User: The target is a glutaredoxin domain-containing protein from an Actinomycetota bacterium.

Target sequence: MSDVTVYSTRLCPYCFQARRLLRRHGVEWEEHRLSRRSRERLAELSQGGRTFPQVLIDGRSVGGFAELRGLDRDGTLRQMLGRA

Starting binder sequence: DDGDGDDDDSDEARERLYAELDRVMGARMDAVDAAEDAVAAAGDADEELVERLRRLKRRYRRRFRRQRRIVRRRYPRLYPEVRPFFAESRRILA

A model of the two together, with the target as the first chain:
Amino acid sequence: MSDVTVYSTRLCPYCFQARRLLRRHGVEWEEHRLSRRSRERLAELSQGGRTFPQVLIDGRSVGGFAELRGLDRDGTLRQMLGRA
Amino acid sequence: DDGDGDDDDSDEARERLYAELDRVMGARMDAVDAAEDAVAAAGDADEELVERLRRLKRRYRRRFRRQRRIVRRRYPRLYPEVRPFFAESRRILA
């Protein structure tokens, strides 16, 4: 069972897309909304991410929505979520 | 009838919709955040900064209301999916 974390911000369309993608996989995630002013904290929490959203699986950053979608498209995300 | 024949619920339409929302809203929300930071730094003592923030929110509230109408017309099948997003925008820009 994978531990999924999402760092998001207010009024963020790609954050909305990330949530939708994760829901399609039927997974639950822990979500932390940060102020856009918190970019240094975001980078610390996401191992260098400077844009929203940032997604971590089992403590390891997979990046933002574009990266998450890429992992989904090639089947890697399902394996990372423990469905393999 | 092809009134909805724009494939408005396809993966491609969804991608266009979210890219358009990000384009319209991203830079504008950066500006709102910066103006809010400036007001917070002045402790609300600078009436000019407070009034600037109010004008900016009014301008962007009108722009986002127009975007909502565009999305409802162009993407009628996807609009329910993003309706909560527009509700959030009204609260933030109130």
């Amino acid at each position: 069972m994978s531990d999924v974390t999402v760092y998001s911000t207010r009024l963020c369309p790609y954050c909305f897309q990330a949530r939708r993608l994760l829901r399609r996989h039927g997974v639950e995630w822990e979500e932390h909304r940060l102020s856009r002013r918190s970019r240094e904290r975001l980078a610390e929490l996401s191992q260098g991410g400077r844009t929203f959203p940032q997604v971590l699986i089992d403590g390891r950053s997979v990046g933002g929505f574009a990266e998450l979608r890429g992992l989904d498209r090639d089947g890697t995300l399902r394996q990372m979520l423990g469905r393999a | 009838d092809d009134g909805d024949g724009d494939d408005d619920d396809s993966d491609e339409a969804r991608e266009r919709l979210y890219a358009e929302l990000d384009r319209v809203m991203g830079a504008r929300m950066d500006a709102v955040d910066a103006a809010e930071d400036a007001v917070a730094a002045a402790g609300d003592a600078d009436e000019e900064l407070v009034e600037r923030l109010r004008r900016l929110k009014r301008r962007y509230r009108r722009r986002f209301r127009r975007q909502r109408r565009i999305v409802r017309r162009r993407y009628p099948r996807l609009y329910p999916e993003v309706r909560p997003f527009f509700a959030e925008s009204r609260r933030i820009l109130a």

Expert: Every structure and binding outcome discussed here is a computational prediction, not a measurement.

User: With the starting binder as the reference, how does F64->E change binding?

Expert: F64, in the binder's second helix, rests against target L11. The mutation is predicted to erode binding. E64 finds no lasting contact with the target, probably because a charged group is a poor partner for leucine.

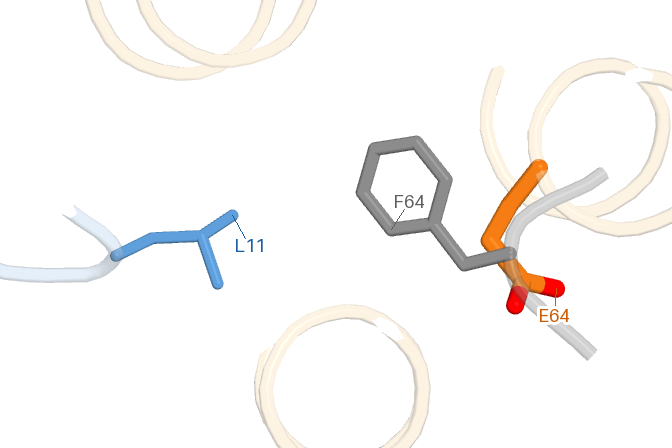
F64->E beside target L11, with the old side chain gray, the new one orange and target residues blue. Each close-up shows one of several predicted models, with close polar atoms joined by dashes; the text goes by what most predictions agree on, which may be fewer bonds.

User: Is E88->V/I92->W a help, a hindrance or neither?

Expert: In the third helix, E88 touches target L11 and hydrogen-bonds to its backbone, while I92 lies against target R10. The pair is a major predicted hindrance. No reliable bound arrangement emerges. Valine's side chain cannot hydrogen-bond and tryptophan may be too bulky, but their effects cannot be separated.

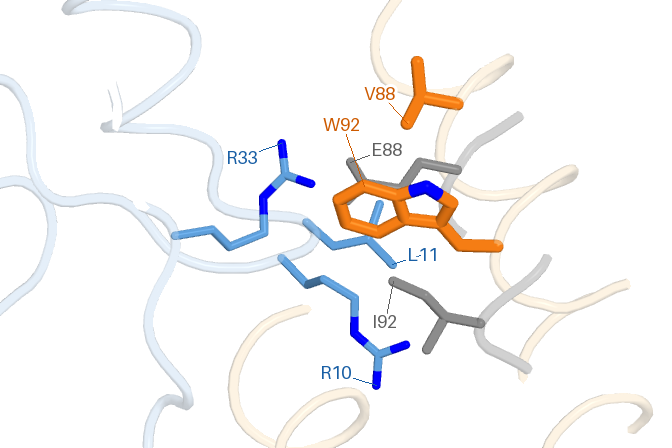
E88->V/I92->W with target R10, L11 and R33.

User: Does F85->Y/E88->Y/I92->L improve binding?

Expert: Besides those same positions, this step changes F85, which covers target L11, C12 and P13. No, predicted binding is far worse. The binder cannot be placed with confidence, perhaps because so much of the third helix's contact face changes at once.

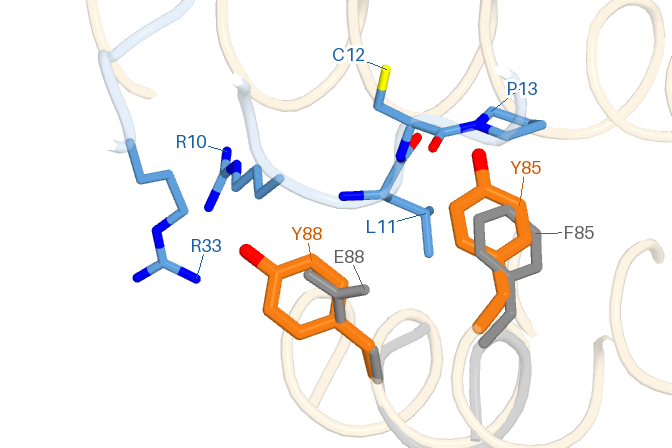
F85->Y/E88->Y laid onto the reference pose, near target R10, L11, C12 and P13.

User: What does R14->D/D22->Y/M29->T do to binding?

Expert: Along the first helix, R14 sits near the like-charged target R20, D22 meets target Y14, and M29 touches target R10, L11 and R36. Modelled binding erodes sharply, leaving no dependable complex. Any relief of charge repulsion may be outweighed by enlarging residue 22 or losing methionine's reach.

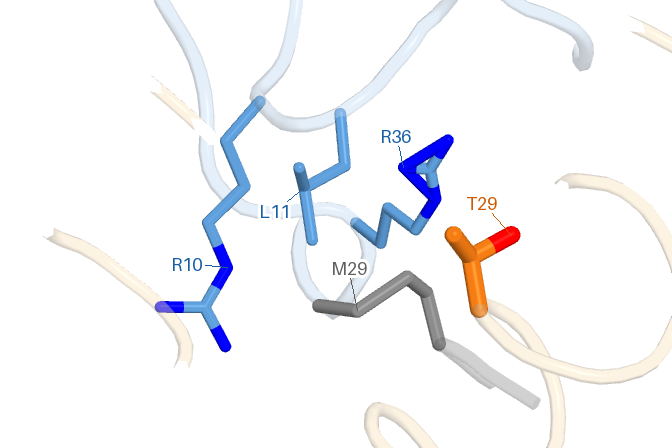
M29->T with target R10, L11 and R36.

User: What is your verdict on Y18->W/F85->H/E88->K?

Expert: Y18, in the first helix, lies against target P13, F16 and Q17, while F85 and E88 share target L11. The set is a large hindrance in the prediction. Its docking is uncertain, so contacts offer no explanation, though polar histidine may suit that nonpolar patch poorly.

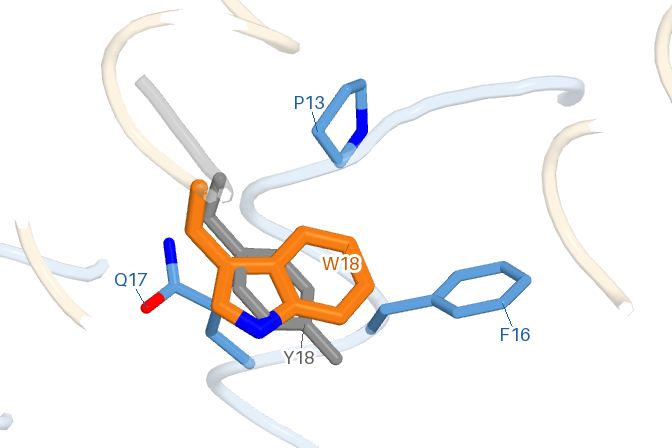
Y18->W with target P13, F16 and Q17.

User: Does M25->D/D33->Y make it bind better?

Expert: In the first helix, M25 touches target L11 and D33 forms a salt bridge with target R10. No, it is expected to bind far worse. No convincing complex forms, plausibly because this step puts a charge beside leucine while removing one that complements arginine.

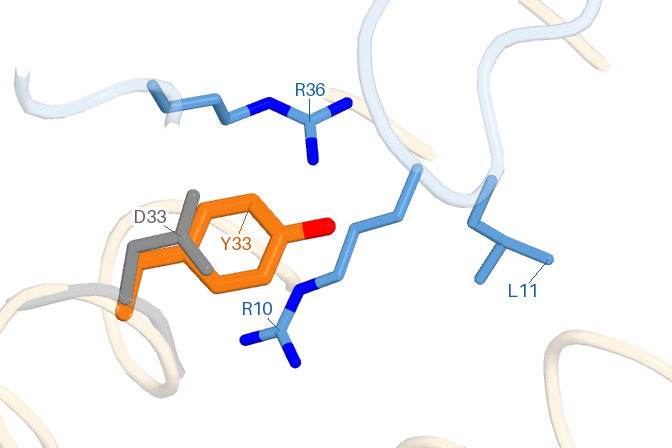
D33->Y laid onto the reference pose, with target R10, L11 and R36.

User: Briefly, how does E88->F alone affect binding?

Expert: E88 hydrogen-bonds to the backbone of target L11. Replacing it weakens predicted binding. The binder settles differently, with F88 against target P13 and F16, which suggests that the ring favors another nonpolar patch at the expense of the original fit.

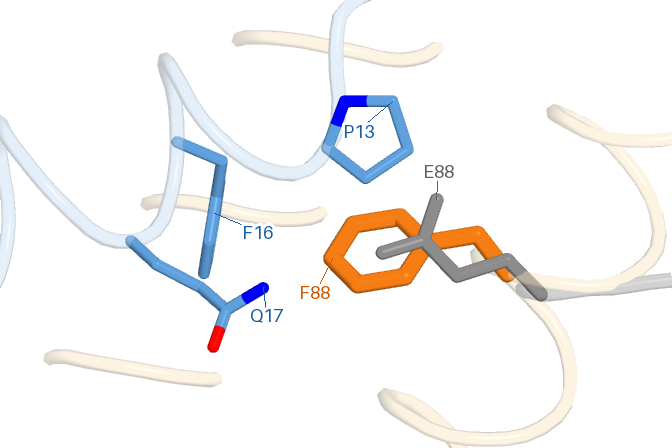
E88->F with target P13, F16 and Q17, the old binder laid onto the new pose.

User: Would D33->E help or hinder?

Expert: D33 pairs with target R10. The mutation is a predicted help and is carried into the new reference. E33 keeps that salt bridge, lies along and bridges to target R36, and hydrogen-bonds to target S35 and the R36 backbone. An extra methylene apparently lets the same charge reach further into this basic loop.

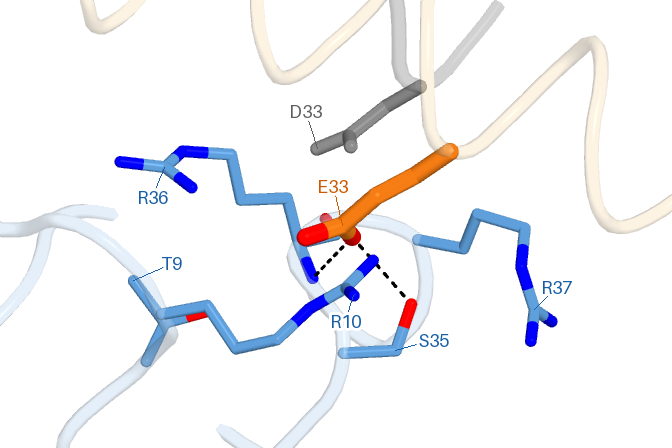
D33->E with target R10, S35, R36 and R37.

User: Does E88->Y improve on that reference?

Expert: E88 meets target L11 through both packing and a backbone hydrogen bond. No, computed binding falls. Y88 keeps only the packing. Binder M29 gains contact with target R10, but I92 loses it, and E33 loses its bridge to target R36. The ring may nudge neighboring contacts out of place.

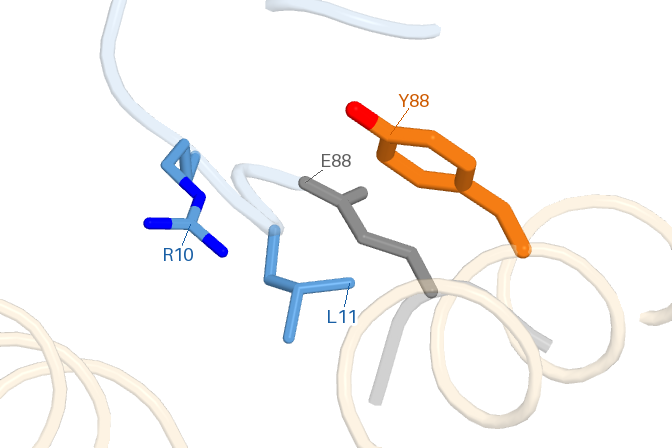
E88->Y with target R10 and L11.

User: How does binding respond to M29->F/E33->T/F85->L?

Expert: M29 touches target L11 and R36, E33 bridges target R10 and R36, and F85 covers target L11 through P13. Predicted binding drops steeply. F29 and L85 still pack against the target, but T33 merely rests on target R37. Losing glutamate's polar network is a likely cause, though this step does not isolate it.

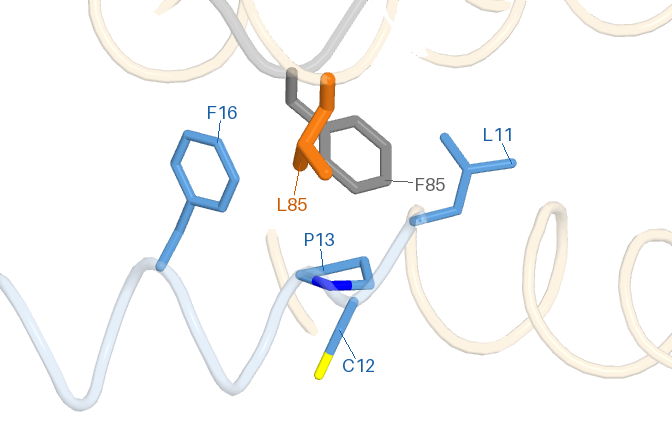
F85->L with target L11, C12, P13 and F16.

User: How would you judge A19->M/M25->L/E81->M?

Expert: A19 grazes target Y14, M25 meets target L11, and E81, in the third helix, pairs with target R20. Together the mutations are a severe hindrance to modelled binding. M19 and L25 only brush the target, and M81 touches R20 without a salt bridge. Binder E33 also loses its bridge to target R36, and F64 leaves target L11. Looser packing and lost charge pairing probably add up.

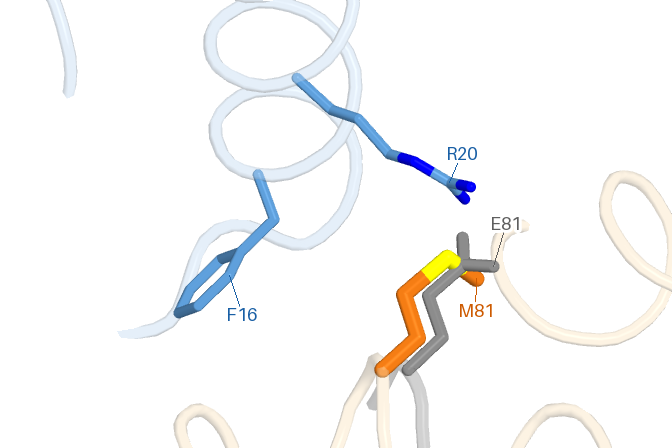
E81->M with target F16 and R20.

User: Is binding any better with E36->D?

Expert: Binder E36, in the first helix, forms a salt bridge with target R10. No, predicted binding is much worse. D36 retains the bridge, so the contacts do not explain the drop. The shorter side chain might pair with poorer geometry.

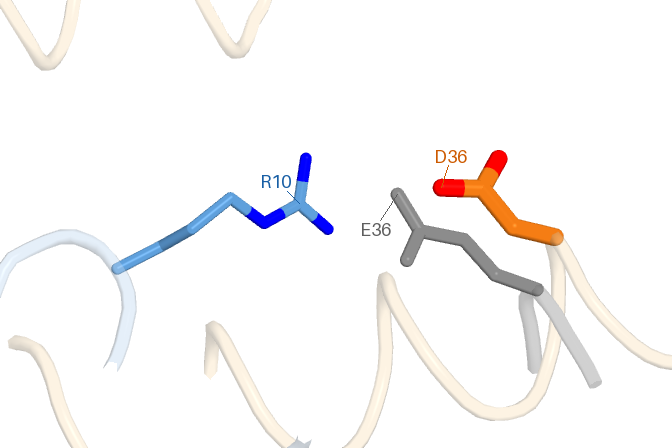
E36->D with target R10.

User: Explain what E33->W does to binding.

Expert: E33 ties together target R10, S35 and R36. The mutation greatly erodes expected binding. The model gives no trustworthy placement, probably because a bulky, neutral ring cannot stand in for a carboxylate among arginines.

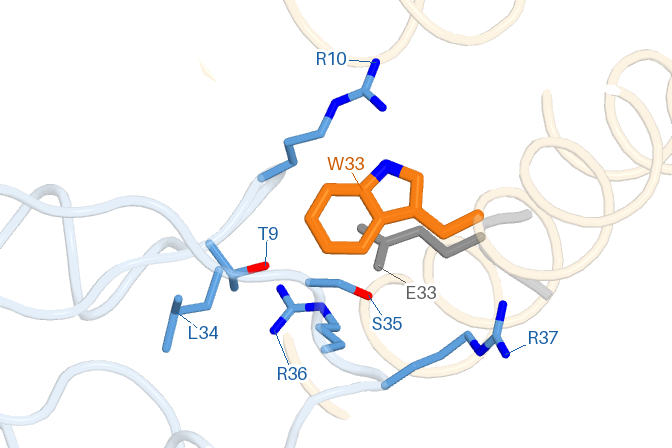
E33->W with target R10, S35, R36 and R37.

User: Is D37->Y a help, a hindrance or neither?

Expert: Binder D37, in the first helix, pairs with target R37. Neither, really: predicted binding is about the same, and the reference stays. Y37 lies against that arginine, while F64's contact and E88's hydrogen bond with target L11 disappear. Ring packing may offset the losses.

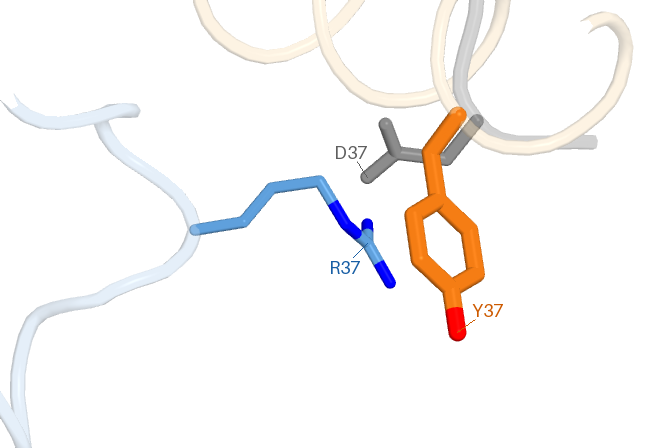
D37->Y with target R37.

User: Does Y18->F/A19->K strengthen binding?

Expert: Y18 contacts target P13, Y14, F16 and Q17, while A19 hardly reaches Y14. No, modelled binding weakens. F18 loses target Y14, which K19 only skims, and again F64's contact and E88's hydrogen bond with target L11 vanish. Lysine may be unwelcome near such a basic surface, but neither mutation is tested alone.

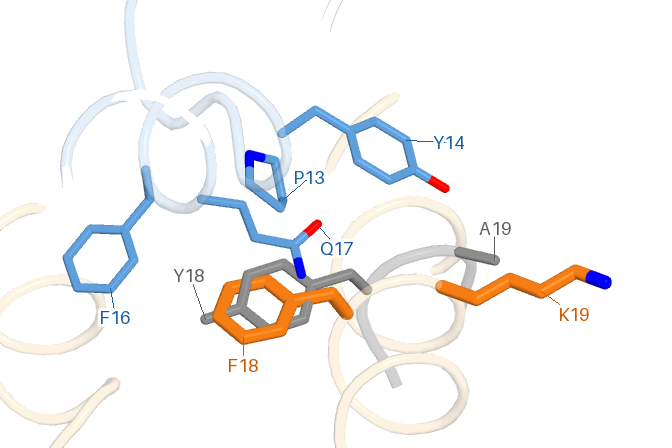
Y18->F/A19->K with target P13, Y14, F16 and Q17.

User: What effect does E81->Q/F85->Y have?

Expert: E81 bridges to target R20, and F85 sits over target L11, C12 and P13. This leaves predicted binding roughly as is, so the reference stands. Q81 touches R20 without the bridge, while Y85 keeps the ring's packing and hydrogen-bonds to the L11 backbone. Binder M29 and P84 gain target R10 and F16 respectively, and E15 stops packing against target R69. Gains and losses seem to cancel.

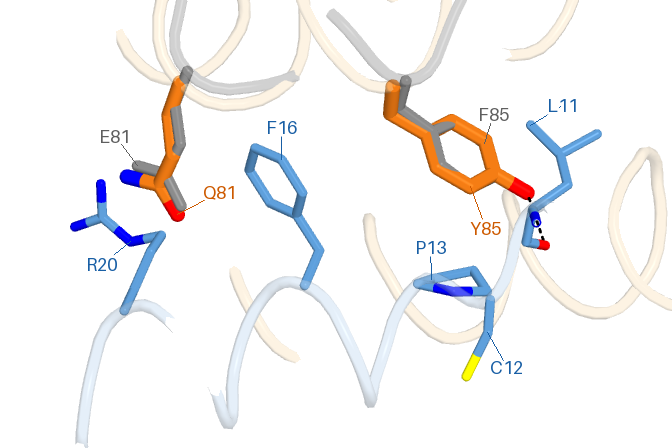
E81->Q/F85->Y with target L11, C12, P13, F16 and R20.

User: Could you give your verdict on D37->E/F85->L?

Expert: D37 pairs with target R37, and F85 spans target L11 through P13. The pair is a predicted help, and both mutations join the reference. E37 keeps the salt bridge, L85 holds target L11 and P13 but not C12, and binder P84 now meets target F16. A longer acid and a smaller nonpolar group may seat the binder better, though neither earns the credit alone.

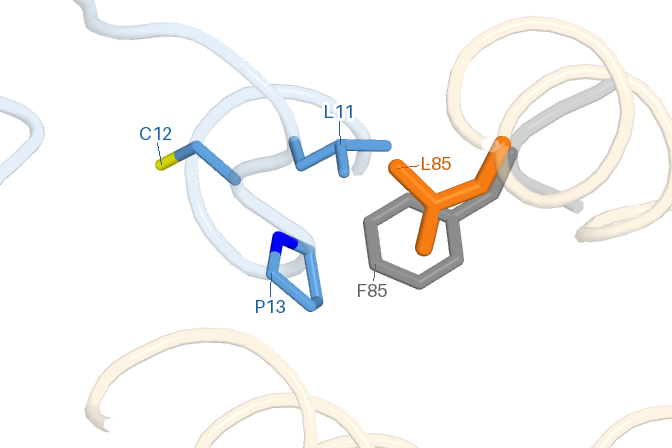
F85->L with target L11, C12 and P13.

User: Does Y18->F/E88->K make it bind better?

Expert: Y18 now touches target P13, Y14 and Q17, and E88 hydrogen-bonds to the backbone of target L11. No, computed binding stays about the same, and neither mutation is kept. F18 adds target F16, while K88 scarcely reaches L11. The added packing may compensate, and the hydrogen bond appears dispensable here.

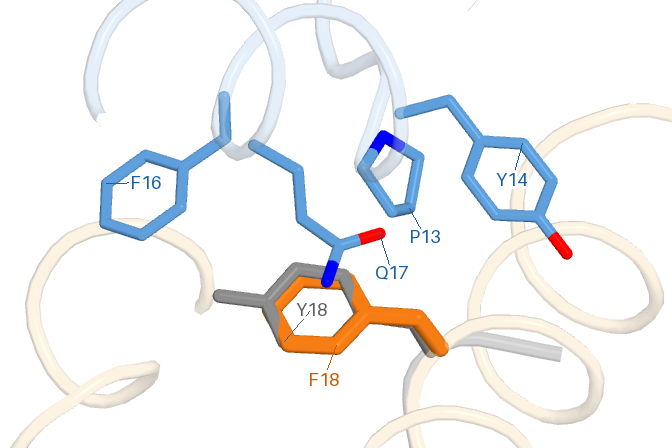
Y18->F with target P13, Y14, F16 and Q17.

User: How does Y18->F/M25->F/D30->E change binding?

Expert: In the first helix, Y18 meets target P13, Y14 and Q17, M25 now only grazes target L11 and P13, and D30 pairs with target R39. This step boosts predicted binding and becomes the reference. F18 trades Y14 for target F16, F25 settles onto L11 and P13, and E30 keeps its bridge while touching target R36. Binder L85 also gains target F16, though E33 loses some packing and its bridge to R36. Fuller coverage of the nonpolar patch plausibly contributes, but the mutations are not separated.

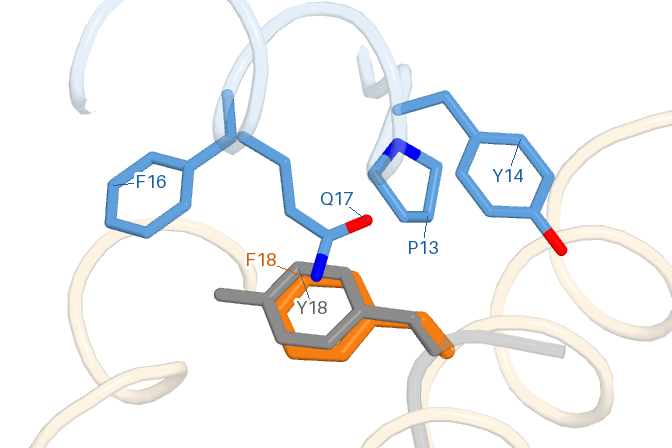
Y18->F with target P13, Y14, F16 and Q17.

User: Which design is best overall?

Expert: It carries Y18->F/M25->F/D30->E/D33->E/D37->E/F85->L. It is predicted to bind far better than the starting binder, with a confidently modelled interface.

Its sequence is: DDGDGDDDDSDEARERLFAELDRVFGARMEAVEAAEEAVAAAGDADEELVERLRRLKRRYRRRFRRQRRIVRRRYPRLYPEVRPLFAESRRILA

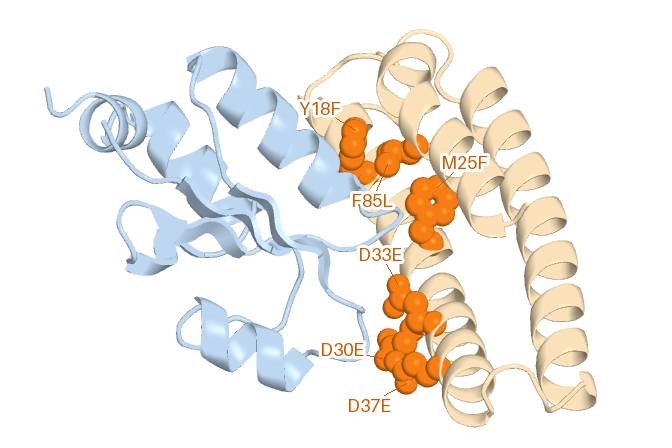
The whole final complex, with the target pale blue, the binder pale orange and side chains that differ from the start as orange spheres.

User: So what does this target want from a binder?

Expert: The predictions favor a nonpolar center flanked by acids. Binder F18, L21, F25, M29, F64, P84 and L85 cover the patch formed by target L11, P13 and F16. Around it, binder E30, E33, E36 and E37 engage the target's R10 and its stretch from S35 to R39, while E15 and E81 pair with target R69 and R20 respectively. Length seems to matter alongside charge, since single mutations favor glutamate over aspartate at binder positions 33 and 36.

The predictions disfavor an acid at binder position 64, aromatic rings at 88, and giving up the acid at 33. They are more forgiving at 37, which accepts tyrosine, and at 85, where leucine or tyrosine fits in some combinations.